# Tuning an antibody Fv against a RelE/ParE family toxin

The surface this antibody covers is an exposed loop and the neighboring β-strands, where hydrophobic side chains lie among charged ones. It belongs to a RelE/ParE family toxin from a type II toxin-antitoxin system.

Target sequence: MTYKLVVSDEVKKQLKKMDKHVGLMLAKDIKKRLDGLNNPRQFGKALTGQYKGLWRYRVGNYRVICDIVDNEMIILALEVGHRKEIYKR

Starting Fv: VH: QVQLVQSGAEVKKPGASVKVSCKASGYRVTISAIHWVRQAPGQGLEWVGWINFFRGSTFYAQKFRGRVTMTRDTSISTAYMELSRLRSDDTAVYYCARFPSEGFSDEDSEAPWGRGTLVTVSS VL: QAVLTQPPSVSGAPGQRVTISCTGSSSNIGAGSSVHWYQQLPGTAPKLLIYENNNRASGVPDRFSGSKSGTSASLAITGLQAEDEADYYCQSNDPSLNTDVFGGGTQLTVL

In silico complex, binder last:
């Protein structure tokens, strides 16, 4: 059984704000890394504190915050940030 | 100016329920969690549980399971904690709080607490 | 009955150094969980002092520092001042049980 990647509107906005080539490549890399995983928690880090209940993944120099929705078999990408920009948001 | 503003003090009789509110402002709450912590008079901090605003996912400390319900209303950035079948030893100040996270930025390490809501349970 | 063990009280004279221990277990601090420290002045909500073991929160003086080793953590306060008289709590989590845990609290008295 595999989980399907779903990209939130917020992540779509974040990708569109990036340099066009970077945003397109990142979108492809996110899909390649996260879509179709059979054990999504094995490849991510459980977040604590104010992000309790959510997960973080590394995709190149970016971090992606996701919700893993088991009853729908979905990995929902909620936010994306560059490693350097992570300190701002 | 991240803020958590809580509802006012409550006096209840044993067996009643109480619902405390916590309104968040000054940050984007859409994927964040609010934690609830209580402190009985002269006692330490006791973690009650958390609720995440995104889908309303919750997790409660074992001691409170079956008596506590946490909910939220995303349209007004407000979390709620309801405690039922109150006993005199539920008398405490109830805090809502945001805890630090290793998330994206230094802002994620800000940990505002509400001023607390005194709930007094007396016969 | 606190999951994390702190001494109930510590004391020191102005200008001295005090430390407050926070002892956990293999399921929380020993599992690599971060430790946070809070100061609670009388009649107020707790305020974050140290997050992620050794990072000072905004506005916290350099004389507050934290460390973590093995299953334990420590808060150090140097140059002790009268306004440091407060209760101090450590906090961590148990990732296997998805629970957050507090120490029992330490009352600091400035002599």
């Amino acid at each position: 059984m595999t989980y399907k990647l779903v990209v939130s509107d917020e992540v779509k906005k974040q990708l569109k704000k990036m340099d066009k080539h970077v945003g397109l490549m990142l979108a492809k890399d996110i899909k390649k890394r996260l879509d179709g995983l059979n054990n999504p928690r094995q490849f991510g880090k459980a977040l604590t504190g104010q992000y309790k209940g959510l997960w973080r993944y590394r995709v190149g120099n970016y971090r992606v915050i996701c919700d893993i929705v088991d009853n729908e078999m979905i990995i929902l990408a909620l936010e994306v940030g560059h490693r350097k920009e992570i300190y701002k948001r | 100016q991240v803020q958590l503003v809580q509802s006012g003090a409550e006096v209840k009789k044993p067996g009643a329920s109480v619902k405390v509110s916590c309104k968040a402002s000054g940050y984007r709450v859409t994927i964040s969690a609010i934690h609830w912590v209580r402190q009985a008079p002269g006692q330490g901090l006791e973690w009650v549980g958390w609720i995440n605003f995104f889908r309303g996912s919750t997790f409660y400390a074992q001691k409170f399971r079956g008596r506590v319900t946490m909910t939220r209303d995303t349209s007004i950035s407000t979390a709620y904690m309801e405690l039922s079948r109150l006993r005199s030893d539920d008398t405490a100040v109830y805090y809502c709080a945001r805890f630090p996270s290793e998330g994206f930025s230094d802002e994620d390490s800000e940990a505002p607490w509400g001023r607390g809501t005194l709930v007094t349970v007396s016969s | 009955q606190a999951v994390l063990t702190q001494p109930p009280s510590v004391s020191g004279a102005p200008g001295q150094r005090v430390t407050i221990s926070c002892t956990g277990s293999s399921s929380n601090i020993g599992a690599g969980s971060s430790v946070h420290w809070y100061q609670q002045l009388p009649g107020t909500a707790p305020k974050l002092l140290i997050y992620e073991n050794n990072n000072r929160a905004s506005g916290v003086p350099d004389r507050f520092s934290g460390s973590k080793s093995g299953t334990s953590a420590s808060l150090a306060i140097t140059g002790l001042q009268a306004e440091d008289e407060a209760d101090y709590y450590c906090q961590s989590n148990d990732p296997s049980l998805n629970t957050d845990v507090f120490g029992g609290g330490t009352q600091l008295t400035v002599l």

All structures and outcomes here are computed from models of the interface, not measured. Antibody residues carry H: or L: for the heavy or light chain, target residues have no prefix, and numbering is sequential along each chain.

## H:R55G

This candidate is predicted to bind far more weakly than the starting design. In CDR-H2, H:R55 forms a salt bridge with D67 and rests against V69. With glycine, no reliable pose emerges, so blaming those missing contacts is only an inference.

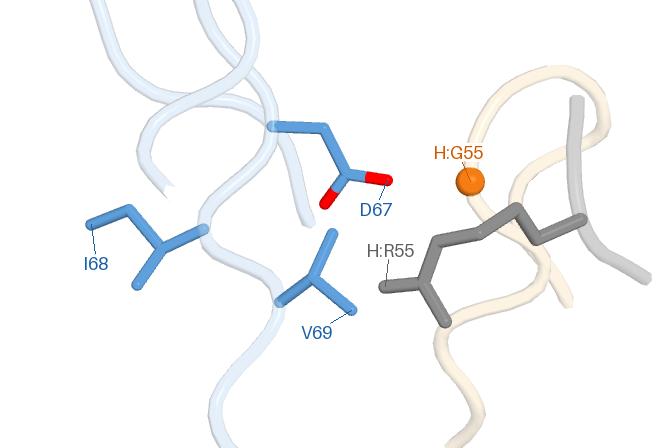
H:R55G beside D67, I68 and V69, with the old side chain gray, the new one orange and target residues blue. The close-ups each come from a single predicted structure, whose polar contacts are dashed; the text counts only contacts that most of the models share.

## L:N93D

Computed binding goes up, and the swap is kept. The CDR-L3 asparagine only grazes T48 and K52, whereas aspartate settles against T48. L:P95 also reaches T48, and the L:T99 backbone hydrogen-bonds to K52, suggesting that the whole loop sits better.

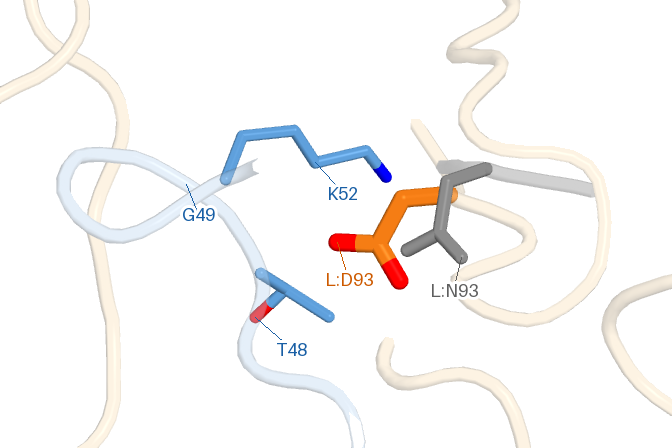
L:N93D with T48, G49 and K52.

## H:N52Q and H:S109A

The pair is predicted to be advantageous, and both carry forward. In CDR-H2, glutamine preserves the hydrogen bond to the K52 backbone and, being one methylene longer, also reaches L54. Alanine in CDR-H3 gives up a hydrogen bond to K84, and H:S32 loses one to Q50. The added packing may outweigh these losses, but neither swap is tested alone.

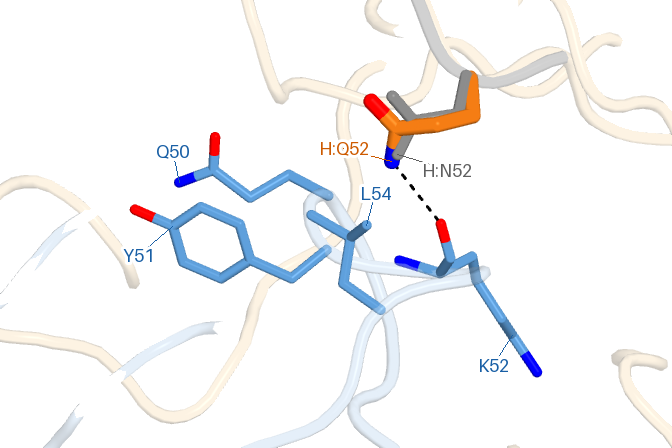
H:N52Q with Q50, Y51, K52 and L54.

## H:R55N

Predicted to bind more tightly, this candidate becomes the best design so far. Asparagine trades the D67 salt bridge and V69 contact for hydrogen bonds to D67 and the G53 backbone, while H:R28 gains packing against Y51 and E79. Set beside the glycine result, this suggests that the position benefits from a polar side chain but does not need a charge.

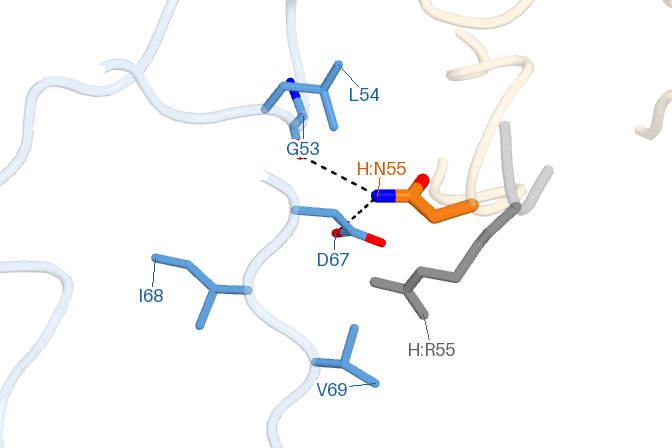
H:R55N near G53, D67 and V69.

## H:F54R, H:E102D and H:G103A

Computed binding goes down, so all three are dropped. H:F54 in CDR-H2 lies across D67, L76 and L78; arginine pairs with D67 but leaves L76. In CDR-H3, H:D102 forms a salt bridge with K45, and H:A103 touches L47 and Y51. New ion pairs may be poor compensation for uncovering a leucine, though the swaps cannot be judged separately.

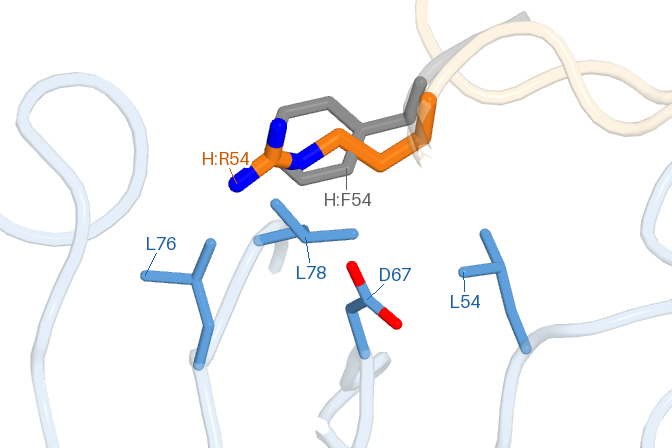
H:F54R with L54, D67, L76 and L78.

## H:D108I

This swap is predicted to be severely damaging and is discarded. Either residue at this CDR-H3 position only brushes Q50, so direct contacts do not explain the drop. The loop may be disturbed, since H:E102 moves its backbone hydrogen bond from T48 to R56 and H:F104 exchanges L47 for E79.

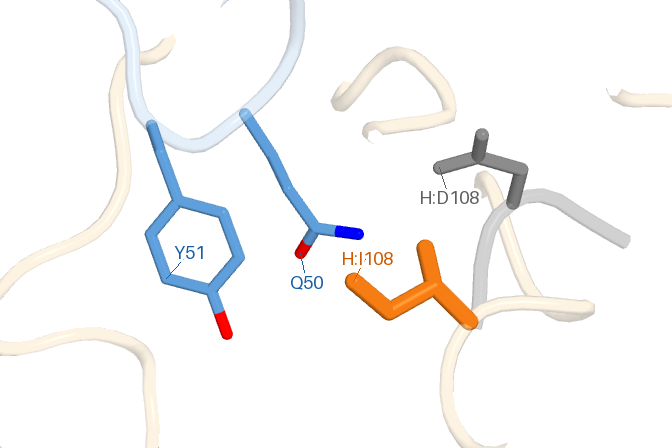
H:D108I beside Q50 and Y51.

## H:S32H and H:S105T

Together these are computed to be unfavorable, and neither stays. Histidine in CDR-H1 leans on Q50 and Y51, which serine hardly reaches, while H:105 in CDR-H3 makes no lasting contact either way. The added packing offers no clear reason for the decline.

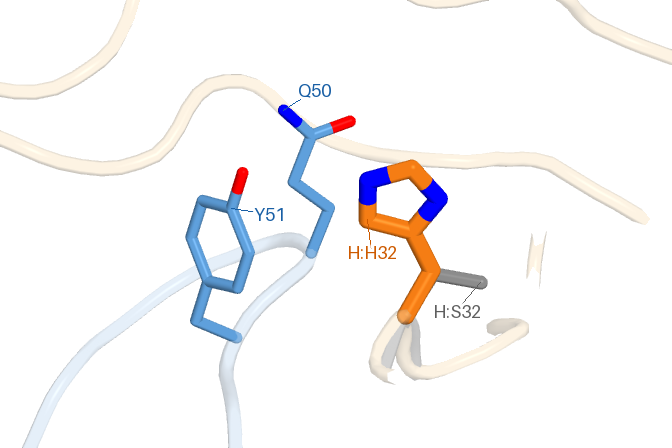
H:S32H beside Q50 and Y51.

## H:F104V

Computed binding falls sharply, so phenylalanine remains. Its ring extends from CDR-H3 across L47, Y51, R63 and I65, and valine retains only Y51. A small branched side chain is probably too short to cover this patch, however hydrophobic it is.

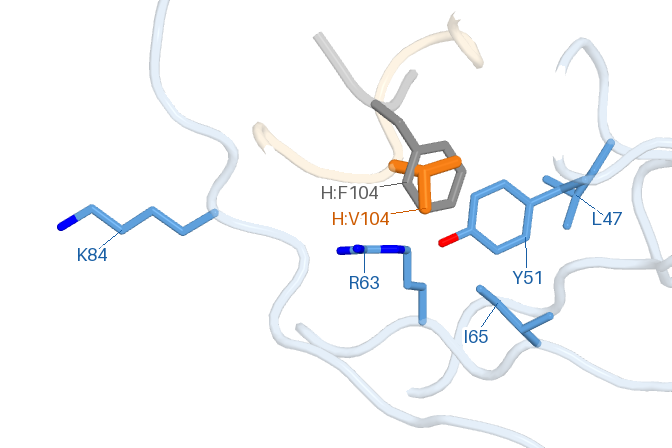
H:F104V among L47, Y51, R63 and I65.

## H:Q52D

This candidate is predicted to bind much more weakly and is set aside. Glutamine bonds to the K52 backbone and touches L54, while the aspartate variant has no dependable pose. Both asparagine and glutamine can donate a hydrogen bond to a backbone carbonyl, and aspartate's inability to do so is a plausible cause.

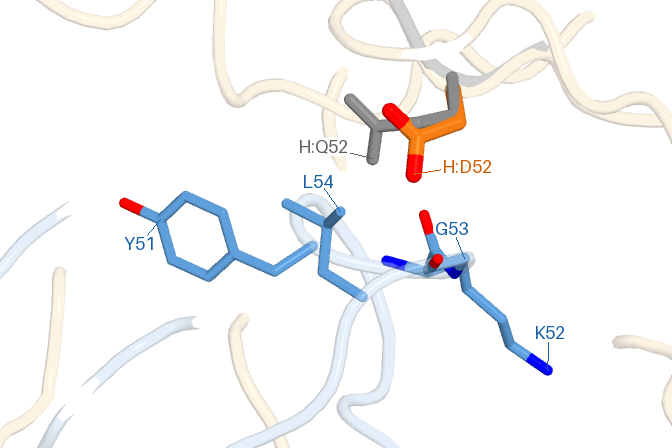
H:Q52D overlaid on the earlier design's pose, with Y51, K52, G53 and L54.

## H:R28Q, H:S32A and H:N55H

The combination is computed to be strongly unfavorable and is not kept. In CDR-H1, H:Q28 loses arginine's links to E79 and Y51, and H:A32 only skims Q50. H:H55 still bonds to the G53 backbone but no longer to D67. Several polar contacts vanish together, so no single swap can take the blame.

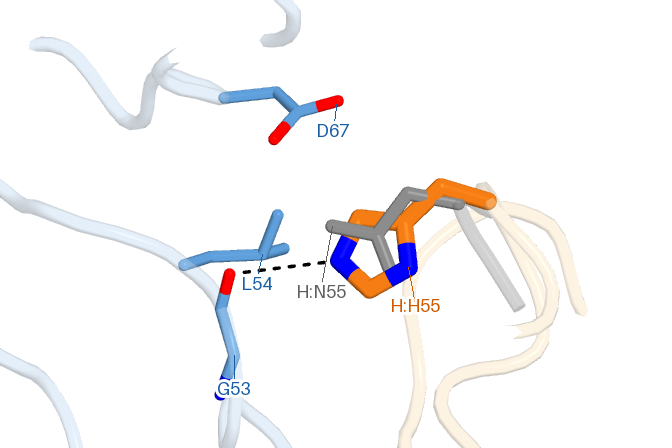
H:N55H with G53, L54 and D67.

## H:S32K, H:S57R and H:R98L

Computed binding rises, and all three join the best design so far. Both serines have little contact with the target. In their place, H:K32 hydrogen-bonds to Q50 and Y51, and H:R57 in CDR-H2 forms a salt bridge with D67 and bonds to the G53 and I68 backbones.

In CDR-H3, H:L98 stays against Q50 without arginine's hydrogen bond, while the H:F99 and H:D108 backbones gain bonds to that residue. Longer donors reaching new partners may explain the gain, but the credit belongs to the set.

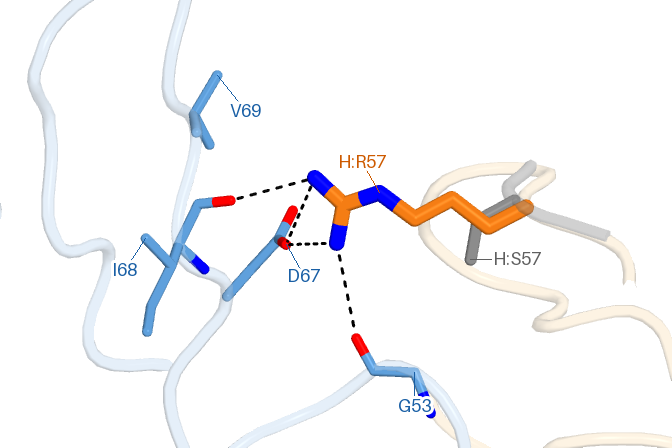
H:S57R with G53, D67, I68 and V69.

## H:F99S

Serine here is predicted to be damaging and is left out. It preserves this CDR-H3 position's G49 contact and backbone bonds to Q50, so the contacts do not account for the loss. Perhaps the ring supports the antibody's own loop structure.

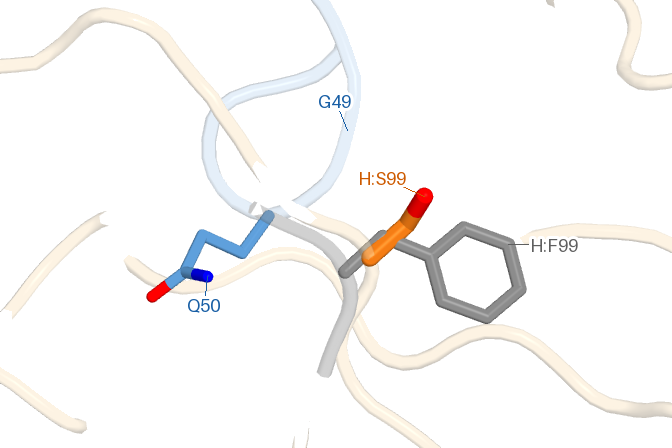
H:F99S beside G49 and Q50.

## H:A33L

Predicted binding is far weaker, and alanine stays. Leucine keeps the CDR-H1 contacts with Q50 and K52, but the pose shifts: H:W50 leaves K52 and G53, and H:Q52 loses its bond to the K52 backbone. The extra bulk seems to pry CDR-H2 away from the target loop.

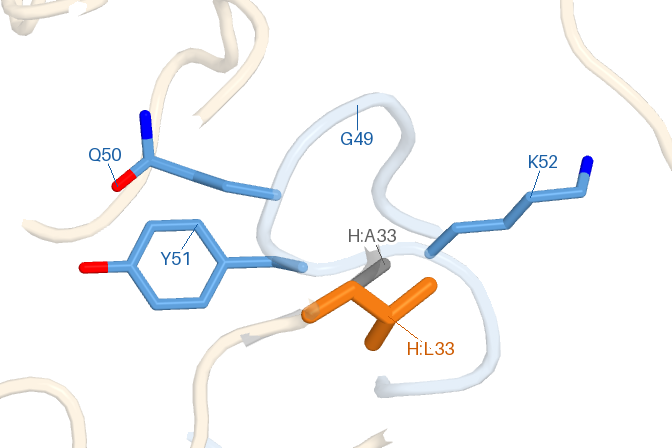
H:A33L with G49, Q50, Y51 and K52.

## H:L98H

The swap is predicted to be tolerated, but brings no gain and is not adopted. Histidine rests against Q50 as leucine does. H:F99 and H:E110 each lose a backbone hydrogen bond to Q50, at little apparent cost.

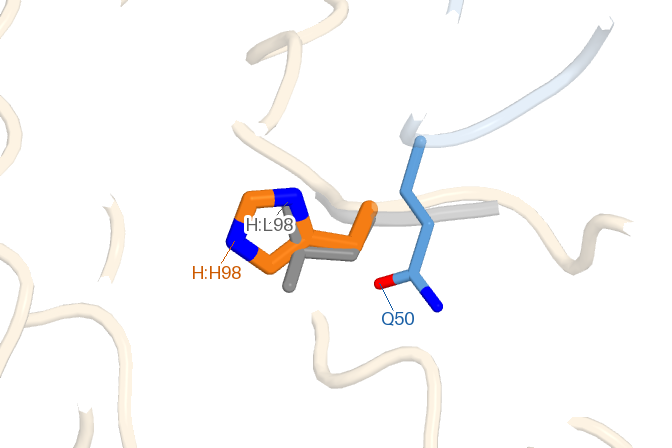
H:L98H beside Q50.

## H:R28M

Computed binding is essentially unchanged, so arginine is retained. Methionine gives up the E79 salt bridge and finds no stable partner. That ion pair probably contributes little in this design, as is common at an exposed rim.

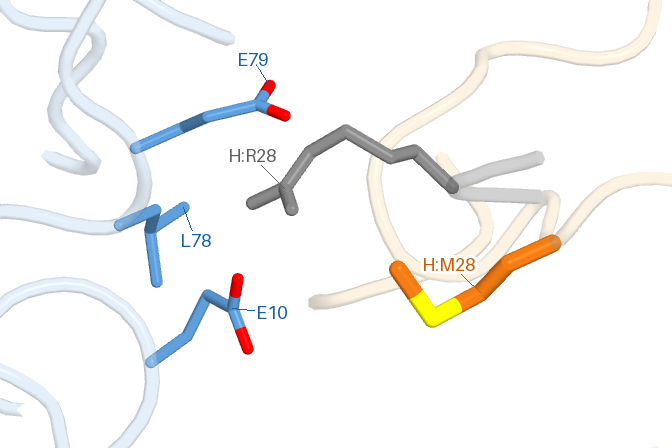
H:R28M with E10, L78 and E79.

## The resulting design and what the target favors

The best design overall carries L:N93D, H:S32K, H:N52Q, H:R55N, H:S57R, H:R98L and H:S109A. It is predicted to bind far more tightly than the start, and its interface is modelled with confidence.

Final Fv: VH: QVQLVQSGAEVKKPGASVKVSCKASGYRVTIKAIHWVRQAPGQGLEWVGWIQFFNGRTFYAQKFRGRVTMTRDTSISTAYMELSRLRSDDTAVYYCALFPSEGFSDEDAEAPWGRGTLVTVSS VL: QAVLTQPPSVSGAPGQRVTISCTGSSSNIGAGSSVHWYQQLPGTAPKLLIYENNNRASGVPDRFSGSKSGTSASLAITGLQAEDEADYYCQSDDPSLNTDVFGGGTQLTVL

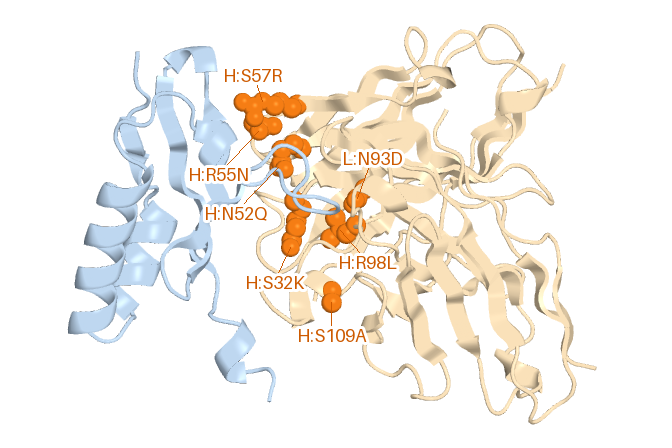
The final complex, with the target pale blue, the binder pale orange and side chains that differ from the start as orange spheres.

The predictions favor a close, hydrogen-bonded fit around the target loop from T48 to L54. That means a small residue at H:33, a neutral amide at H:52 and aspartate at L:93. Near D67 they favor asparagine at H:55, with H:R57, H:K32 and H:L98 supported as a group. Large aromatic rings suit the strands: H:F104 over R63 and I65 and, less certainly, H:F54 over L76 and L78.

The models also favor keeping H:F99 and H:D108, for reasons their contacts do not settle, while H:28 and H:98 allow some variation. The changes to avoid are bulk at H:33, aspartate at H:52, glycine at H:55, isoleucine at H:108 and small replacements for the rings at H:99 and H:104.